# Fitting an antibody to a Bacillus DUF4467 protein

The target was a DUF4467 domain-containing protein from Bacillus: MRRVLGCMVISAVALMSGCSNTYDKEIDKIISLESVKIKDAKKDIDKVERDKTCIKVYEDGRLIELNYKIRKGDSVSAYYKNIKGNYKWVVDSVAKATVNLEGKPVYQENNCE

The starting binder was an antibody Fv: VH: EVQLVESGGGVVQPGRSLRLSCAASGFTFSDSPMHWVRQAPGKGLEWVAVILGKNSFTYYADSVKGRFTISRDNSKSTLYLQMNNLRAEDTAVYYCARETYVVTGPNGDFARFIAYWGQGTLVTVSS VL: QSVLTQPPSVSAAPGQKVTISCSGSSSNIENNDVSWYQQLPGTAPKLLIYDNDERPSGIPDRFSGSKSGTSATLGITGLQTGDEADYYCGTLDSIGRPGVFGGGTKLTVL

A model of the two together, with the target as the first chain:
């Protein structure tokens, strides 16, 4: 099935605040995986909320980066790489070795500043 | 070369505590997930704990939760296992192990595995 | 009890071939890469196979690995007395939690 990259344009404000995209299924899966991970680690939160997570997608979904906050504003960065059709957590050194993270992501959502 | 040297094993009575150390060299310690794996005499390998590099998330086998604490000091390239309320079934050789990765294909696929093991330190819990 | 099942022992004569099986589930072997470790008597484990079938540098090609569905297999040909050891399969967890090992297989070279 051919993926359609795009964002339905409703207004300039909607474009700046993010849109539905071809990565929704992948992002939801990864949010679920990270939620299991953080719950099992017994951090101060028991799930990762997509609308509170800076999400960057690289290389047509081959790598997805999450940045979110836990207790007292501590930040977590997590990387998931699509390996043979399955998303797997990777350390940042692996992500940097296999993807140019200093380049522009093909998609991002929420405030990443 | 990668080196992992465990220390701190010994004979202790049930209910006592012991702290294991693993001195690491030859790699960027702070990036690597680090593992403790134990082996009771005549038995197989059992994963005990892991500490991830970034954010230092920790996970434990059910058999040690609440009693053991894995930690790391990245400035000293040292991994620790604090073992409290020791039981006879904790008797084992404890291995420090480093997780690593390789890139396995032109598309950036990769594999993760434990590649490097220390020689182990023996913990004996007996009355 | 091990999540990954291996036969407790296997044996064969020098020069022969053996295989060691590792049976698991979709949550481990099917969806994650399998590694194999050799533990010679009195020593720490050593990596033999990673990524189901890849040999690290220095491991001779008479050691081989394969995976099909929820099962993995270690093959050893041209058996030598020095191959007498315990062999473990293992997988890491896909989200960074502790992995699992098989129960181990003792290889005897008769």
């Amino acid at each position: 099935m051919r993926r359609v990259l795009g964002c339905m344009v409703i207004s300039a404000v909607a474009l700046m605040s993010g849109c539905s995209n071809t990565y929704d299924k992948e992002i939801d899966k990864i949010i679920s995986l990270e939620s299991v991970k953080i719950k099992d680690a017994k951090k101060d939160i028991d799930k990762v909320e997509r609308d509170k997570t800076c999400i960057k997608v690289y290389e047509d979904g081959r790598l997805i980066e999450l940045n979110y906050k836990i207790r007292k504003g501590d930040s977590v960065s997590a990387y998931y790489k699509n390996i043979k059709g399955n998303y797997k957590w990777v350390v940042d050194s692996v992500a940097k070795a296999t993807v140019n993270l200093e380049g522009k992501p093909v998609y991002q959502e929420n405030n990443c500043e | 070369e990668v080196q992992l040297v465990e220390s701190g094993g010994g004979v202790v009575q049930p209910g006592r505590s012991l702290r294991l150390s693993c001195a690491a060299s030859g790699f960027t310690f702070s990036d690597s997930p680090m593992h403790w794996v134990r082996q009771a005499p005549g038995k197989g390998l059992e994963w005990v704990a892991v500490i991830l590099g970034k954010n230092s998330f920790t996970y434990y086998a059910d058999s040690v939760k609440g009693r053991f604490t894995i930690s790391r000091d990245n400035s000293k390239s040292t991994l620790y296992l604090q073992m409290n309320n020791l039981r006879a079934e904790d008797t084992a050789v404890y291995y420090c192990a480093r997780e690593t990765y390789v890139v396995t294909g032109p598309n950036g696929d990769f594999a993760r595995f434990i590649a490097y093991w220390g020689q182990g330190t023996l913990v004996t819990v007996s009355s | 009890q091990s999540v990954l099942t291996q036969p407790p022992s296997v044996s064969a004569a020098p020069g022969q071939k053996v295989t060691i099986s590792c049976s698991g589930s979709s949550s481990n072997i099917e969806n994650n890469d399998v590694s194999w470790y050799q533990q010679l008597p009195g020593t720490a484990p050593k990596l033999l196979i990673y990524d189901n079938d890849e040999r690290p540098s220095g491991i001779p090609d008479r050691f081989s690995g394969s995976k099909s569905g929820t099962s993995a297999t270690l093959g050893i040909t041209g058996l030598q007395t020095g191959d007498e050891a315990d062999y473990y399969c293992g997988t890491l967890d896909s989200i960074g939690r502790p992995g699992v090992f098989g129960g181990g297989t003792k290889l005897t070279v008769l």

The site included a target helix carrying Lys37, Asp40 and Ala41, and strands carrying Val76, Ile83 and Trp89. Beyond Trp89, the target's Val90 and Val91 formed a loop leading into another helix at Asp92, Ser93 and Val94. Residues are numbered sequentially along each chain, without an antibody numbering scheme.

All structures and binding changes described here were computed, and none was observed in an experiment. Each candidate was built from, and compared with, the best design so far, called the parent.

## The heavy-chain phenylalanines and their neighbors

The first candidate, heavy-chain Asn55His/Phe57Gln/Asp109Val/Phe110Tyr, was predicted to destabilize the complex severely. In the parent, heavy-chain Phe57 lay against target Lys37, Ala41, Lys43 and Val76, while heavy-chain Asn55 hydrogen-bonded to the backbone of target Ser77. Heavy-chain Phe110 covered target Lys81, Ile83, Val90 and Val94. Making both phenylalanine positions more polar may have suited these greasy patches poorly, but the candidate could not be placed reliably, so its new contacts were unknown.

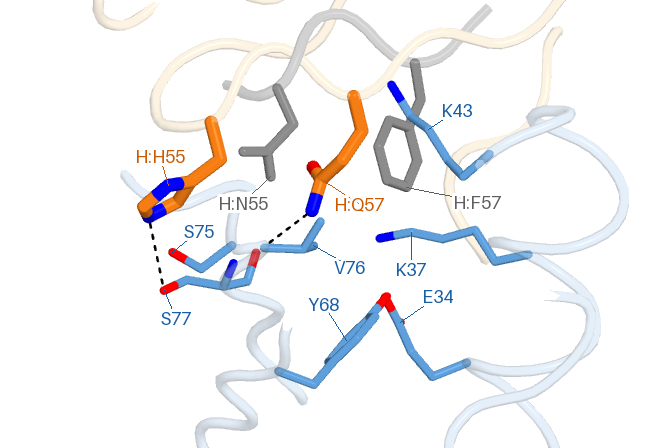
Heavy-chain Phe57Gln and Asn55His near target Lys37, Lys43, Val76 and Ser77, with old side chains in gray, new ones in orange and target residues in blue. Each close-up shows one of several predicted models, with close polar atoms joined by dashes; the text goes by what most predictions agree on, which may be fewer bonds.

Heavy-chain Thr58Leu/Phe110Gly with light-chain Asp51Lys/Arg97Gln brought a large predicted destabilization. Glycine removed the ring that had covered target Ile83, Val90 and Val94, and glutamine lacked the charge for the salt bridge between light-chain Arg97 and target Asp40. The other two positions had made little or no contact. With no dependable structure, either loss remained a plausible cause.

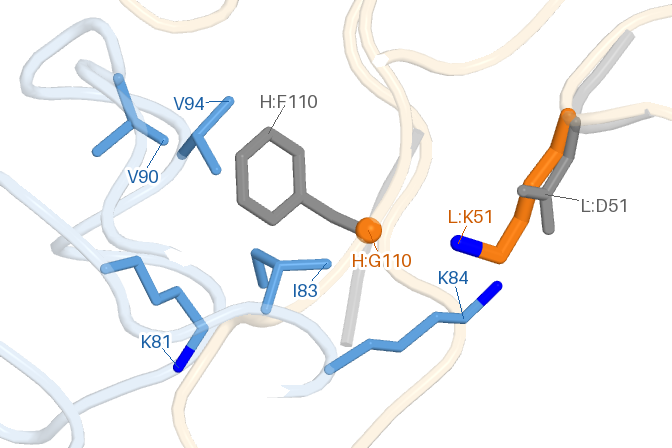
Heavy-chain Phe110Gly and light-chain Asp51Lys, overlaid on the parent's pose, with target Lys81, Ile83, Lys84, Val90 and Val94.

Combining heavy-chain Pro33Val/Phe110Leu with light-chain Ile95Tyr was predicted to destabilize the complex sharply. Heavy-chain Pro33 had rested on target Val91, and light-chain Ile95 on target Leu33, Val36 and Lys37. All the replacements offered nonpolar surface, yet no convincing binding arrangement emerged. Side-chain shape probably mattered as well as hydrophobicity.

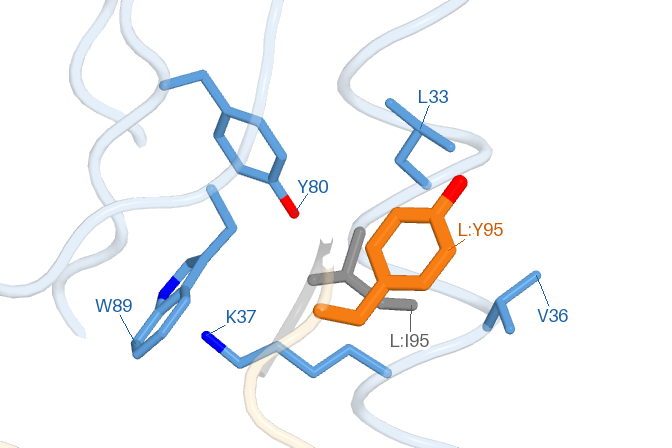
Light-chain Ile95Tyr beside target Leu33, Val36, Lys37 and Trp89.

For heavy-chain Phe57Met/Phe110Ile, the prediction was a much less stable complex. Its geometry was too uncertain to read, but only the two phenylalanines had changed, which suggested that at least one was important. A flat, rigid ring can cover residues such as target Val76 or Val90 in a way that flexible methionine or branched isoleucine may not reproduce.

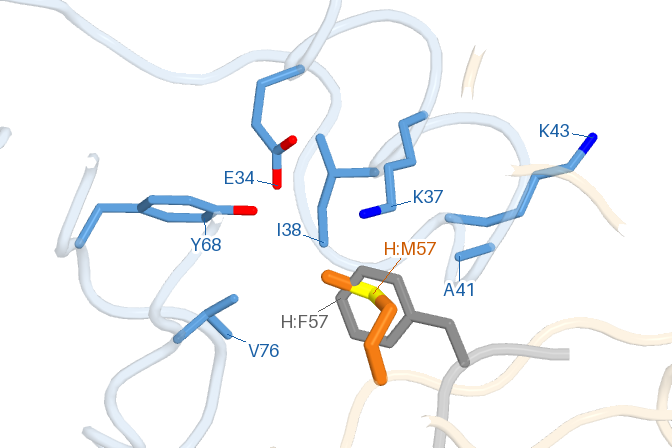
Heavy-chain Phe57Met among target Lys37, Ile38, Ala41, Lys43 and Val76.

Heavy-chain Leu52Ile/Asn55Asp/Phe57Asp/Thr58Gly was predicted to destabilize the complex. Heavy-chain Ile52 kept the contact with target Trp89 and added target Val91, but the aspartates contributed little: the one at 55 had no lasting contact, and the one at 57 only grazed target Lys43. Heavy-chain Tyr59 also lost its hydrogen bond to the backbone of target Lys37. Short, charged side chains are costly to pull out of water, which may explain their poor fit around target Val76.

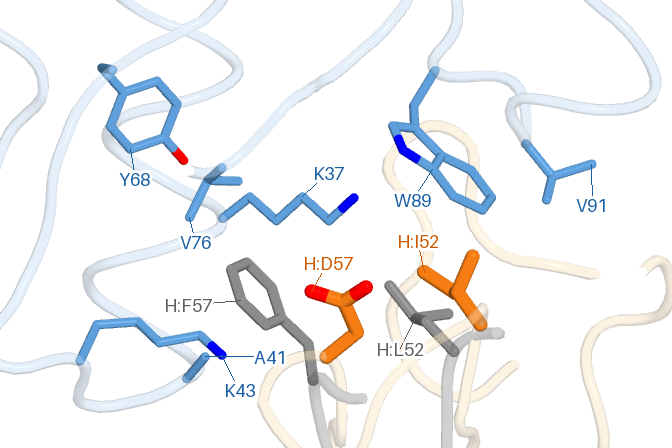
Heavy-chain Phe57Asp and Leu52Ile with target Lys43, Val76, Trp89 and Val91.

## Around target Lys88 and Trp89

Light-chain Asp33Trp/Gly96Leu was predicted to destabilize the complex greatly. The original residues had only brushed target Lys88 and Trp89, respectively, and the candidate had no trustworthy placement, so the contacts did not explain the result. There may have been too little room for the added bulk, or the loop may have needed glycine's backbone freedom.

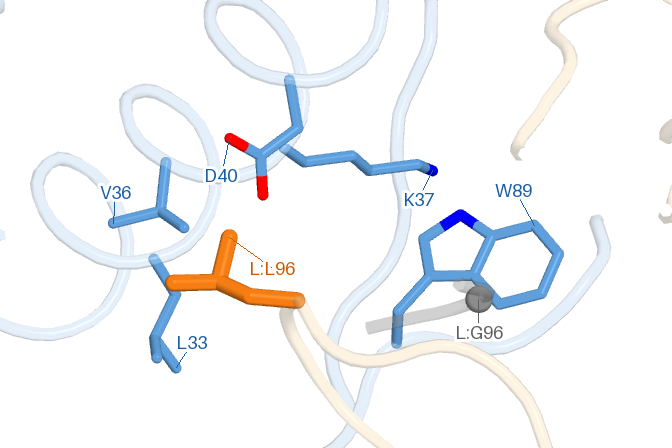
Light-chain Gly96Leu, superimposed on the parent's pose, near target Lys37, Asp40 and Trp89.

Next came heavy-chain Leu52Ile/Phe57Trp with light-chain Asn32Tyr/Asp51Gln, for which a strong destabilization was predicted. Heavy-chain Leu52 had leaned on target Trp89, while the light-chain positions had hardly engaged the target. Tryptophan may have been too large for the space between target Lys37 and Val76, although an unresolved binding mode and the accompanying mutations left that open. The starting design remained the parent.

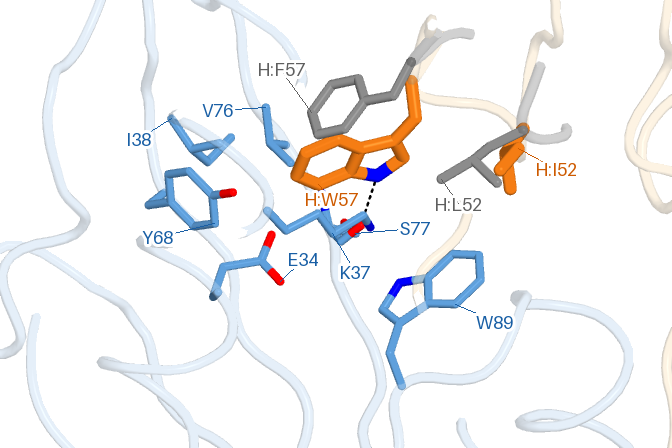
Heavy-chain Phe57Trp and Leu52Ile near target Lys37, Ile38, Val76 and Trp89.

## The target's Val76 strand and Val91 loop

Heavy-chain Lys54Ser/Asn55Tyr/Tyr101Gln/Thr104Val was predicted to stabilize the complex, and it became the parent. Heavy-chain Tyr55 kept asparagine's hydrogen bond to the target Ser77 backbone while spreading across target Ser75, Val76 and Ser77. Heavy-chain Ser54 hydrogen-bonded to target Asp92, which lysine had scarcely reached. At heavy-chain 101, glutamine traded tyrosine's contact with target Val94 for packing against target Val91 and a hydrogen bond to its backbone.

Heavy-chain 104 stayed clear of the target. Elsewhere, heavy-chain Asp31 gained hydrogen bonding to target Ser93, while light-chain Asn31 lost its bond to target Lys88. Broader strand coverage and well-placed polar groups probably helped, but no single mutation could be credited.

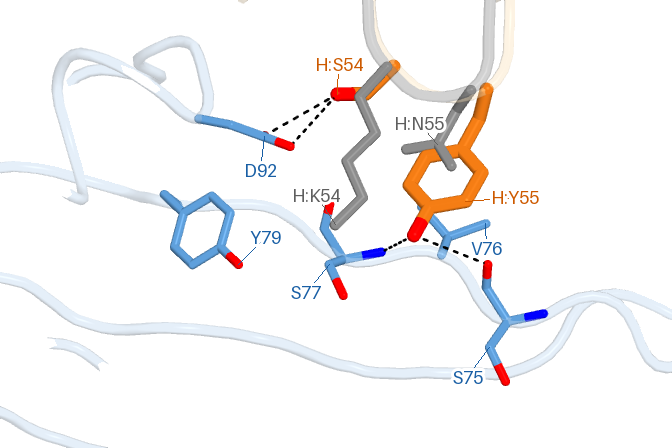
Heavy-chain Asn55Tyr and Lys54Ser with target Ser75, Val76, Ser77 and Asp92.

## The target's Lys37 helix and its surroundings

Pairing heavy-chain Phe57Pro with light-chain Gly96Phe was predicted to destabilize the complex substantially. Proline still met target Lys37 and Ala41 but gave up the ring's reach to target Ile38, Lys43 and Val76. Light-chain Phe96 found target Lys37 and Trp89, yet the backbone hydrogen bond between light-chain Ser94 and target Trp89 disappeared. The added packing apparently could not repay those losses.

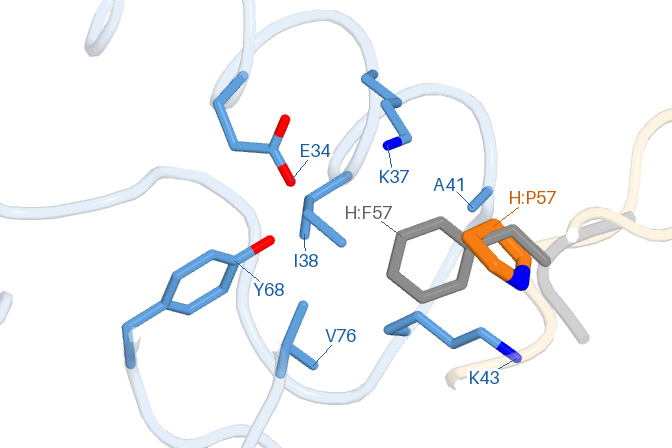
Heavy-chain Phe57Pro among target Lys37, Ile38, Ala41, Lys43 and Val76.

Heavy-chain Gly53Pro/Thr58Ala with light-chain Arg97Phe gave a predicted stabilization, and all three mutations were carried forward. Light-chain 97 surrendered its salt bridge with target Asp40 and settled against target Lys37 and Trp89. An exposed salt bridge competes with water, so covering a tryptophan and lysine's hydrocarbon stem may have been the better bargain.

Heavy-chain Pro53 and Ala58 made only glancing contacts, though proline could have steadied its loop. Heavy-chain Asp31 also no longer sat close to the like-charged target Asp92. These contributions could not be separated.

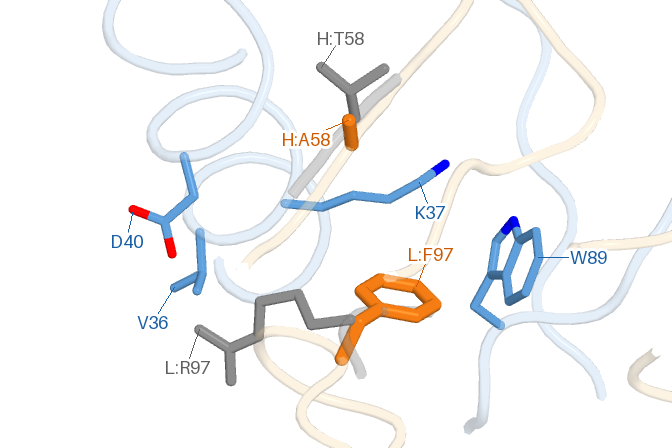
Light-chain Arg97Phe and heavy-chain Thr58Ala with target Val36, Lys37, Asp40 and Trp89.

With heavy-chain Tyr55Asn/Phe57Leu/Gln101Tyr and light-chain Phe97Arg, the complex was predicted to be far less stable. Three of these restored starting residues. The arginine recovered its salt bridge to target Asp40 but left target Trp89, and the tyrosine returned to target Val94 at the cost of the bond to target Val91. Heavy-chain Asn55 made no sustained contact, and heavy-chain Leu57 rested only on target Lys43. Neither covered target Val76 any longer, which was probably part of the penalty.

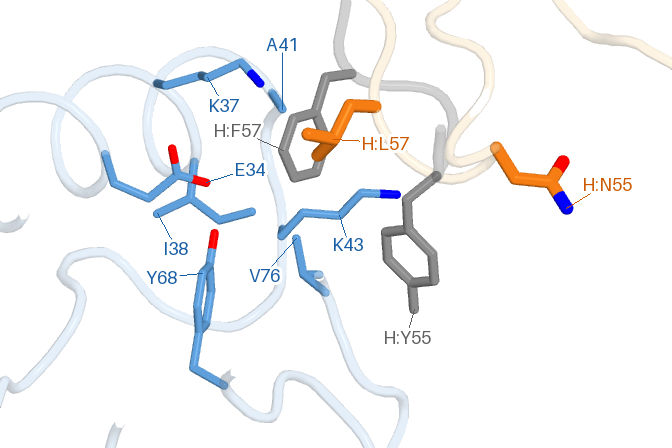
Heavy-chain Phe57Leu and Tyr55Asn near target Lys37, Ala41, Lys43 and Val76.

Heavy-chain Tyr55Asp with light-chain Asn32Ser was predicted to destabilize the complex heavily. Light-chain 32 skimmed target Lys88 both before and after, making the heavy-chain mutation the likelier cause. Tyrosine had lain on target Val76 and bonded through its own backbone to target Lys42, whereas aspartate made only faint contacts. Heavy-chain Phe57 also lost its hold on target Lys37, suggesting that the neighboring rings supported each other.

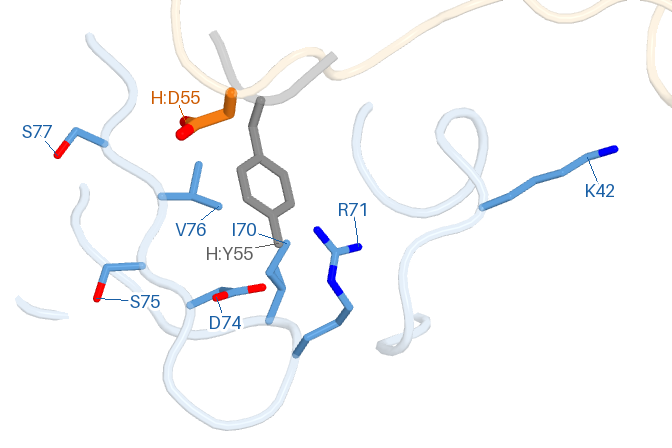
Heavy-chain Tyr55Asp beside target Lys42, Asp74, Ser75, Val76 and Ser77.

Heavy-chain Tyr55Phe/Phe57Lys/Asp109Tyr produced a steep fall in predicted stability. The mutations removed a hydroxyl, put a positive charge near target Lys37 and Lys42, and eliminated the parent's salt bridge between heavy-chain Asp109 and target Lys84. Any of these might have hurt, and no reliable complex was available to distinguish them.

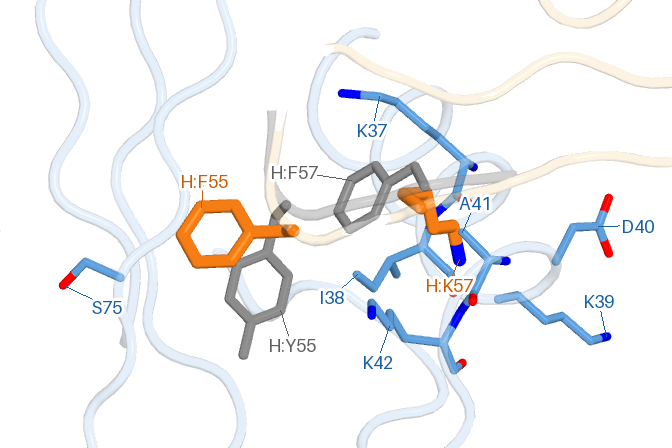
Heavy-chain Phe57Lys and Tyr55Phe, laid onto the parent's pose, with target Lys37, Ile38, Ala41, Lys42 and Ser75.

## The rim near target Lys81 and Ser93

Heavy-chain Val103Gly with light-chain Pro98Gly was predicted to stabilize the complex, making this candidate the parent. Direct contacts offered little explanation, since heavy-chain 103 stayed at the fringe of target Lys81 and Val94, and light-chain 98 had no persistent contact in either form. The glycines may have let the loops settle differently. Heavy-chain Asp31 gained packing against target Val91 and hydrogen bonds to target Ser93, although other contacts faded, including that of heavy-chain Gln101 with target Val90.

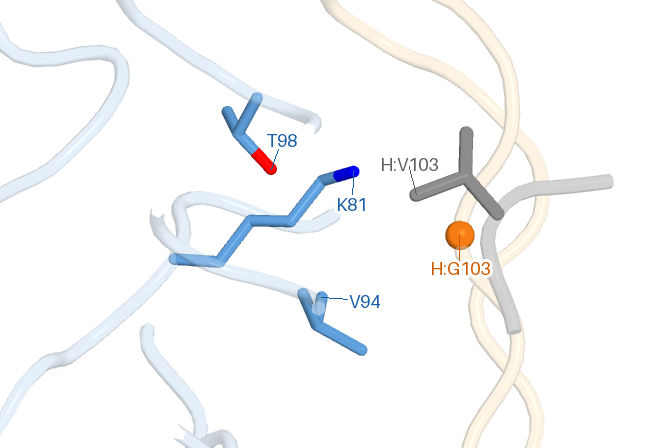
Heavy-chain Val103Gly near target Lys81, Val94 and Thr98.

Heavy-chain Pro33Ile/Pro53Ile/Tyr59Phe/Gly105Glu was predicted to destabilize the complex by a wide margin. Heavy-chain Phe59 still lay against target Asp40 and Ala41 but lacked the hydroxyl that had bonded to the target Lys37 backbone. Both isoleucines touched target Val91, yet heavy-chain Asp31 lost its contacts with target Val91 and Ser93, perhaps because the prolines had held the loops in shape. New hydrogen bonds, including one from the heavy-chain Glu105 backbone to target Lys81, apparently did not compensate.

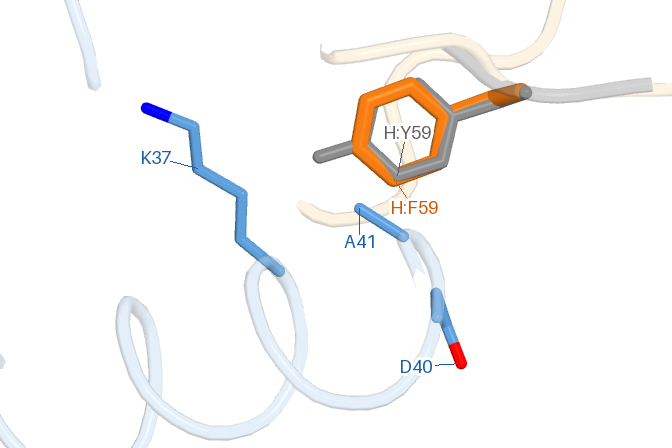
Heavy-chain Tyr59Phe beside target Lys37, Asp40 and Ala41.

## The whole interface

The best design carried heavy-chain Gly53Pro/Lys54Ser/Asn55Tyr/Thr58Ala/Tyr101Gln/Val103Gly/Thr104Val and light-chain Arg97Phe/Pro98Gly. It was predicted to form a far more stable complex than the starting antibody, with a confidently modelled interface.

Its sequence was: VH: EVQLVESGGGVVQPGRSLRLSCAASGFTFSDSPMHWVRQAPGKGLEWVAVILPSYSFAYYADSVKGRFTISRDNSKSTLYLQMNNLRAEDTAVYYCARETQVGVGPNGDFARFIAYWGQGTLVTVSS VL: QSVLTQPPSVSAAPGQKVTISCSGSSSNIENNDVSWYQQLPGTAPKLLIYDNDERPSGIPDRFSGSKSGTSATLGITGLQTGDEADYYCGTLDSIGFGGVFGGGTKLTVL

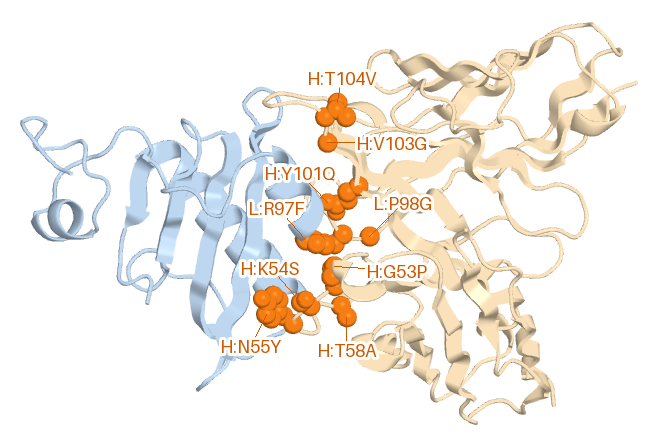
The final complex, with the target in pale blue, the binder in pale orange and side chains that differ from the start as orange spheres.

The predictions favored aromatic rings over the target's nonpolar patches. Heavy-chain Phe57 spanned the target's Lys37 helix and Val76, with heavy-chain Tyr55 alongside. Heavy-chain Phe110 covered target Ile83, Lys88, Val90 and Val94, and light-chain Phe97 met target Lys37 and Trp89. Compact nonpolar residues, heavy-chain Pro33, Leu52 and Pro53, completed the packing around that tryptophan.

Around those patches, the predictions favored polar side chains able to reach the target's backbone: heavy-chain Tyr59 to target Lys37, heavy-chain Tyr55 to target Ser77, heavy-chain Gln101 to target Val91, and heavy-chain Asp31 to target Ser93. Glycines at heavy-chain 103 and light-chain 98 were favored as a pair, and the salt bridge to target Asp40 appeared dispensable.

The predictions went against every candidate that replaced heavy-chain Phe57 or Phe110, even with another aromatic residue, and against those with aspartate at heavy-chain 55 or bulk at light-chain 96. Because mutations always came in groups, these were recurring patterns rather than isolated effects. Together they favored keeping the rings that already fit and building packing and backbone hydrogen bonds around them.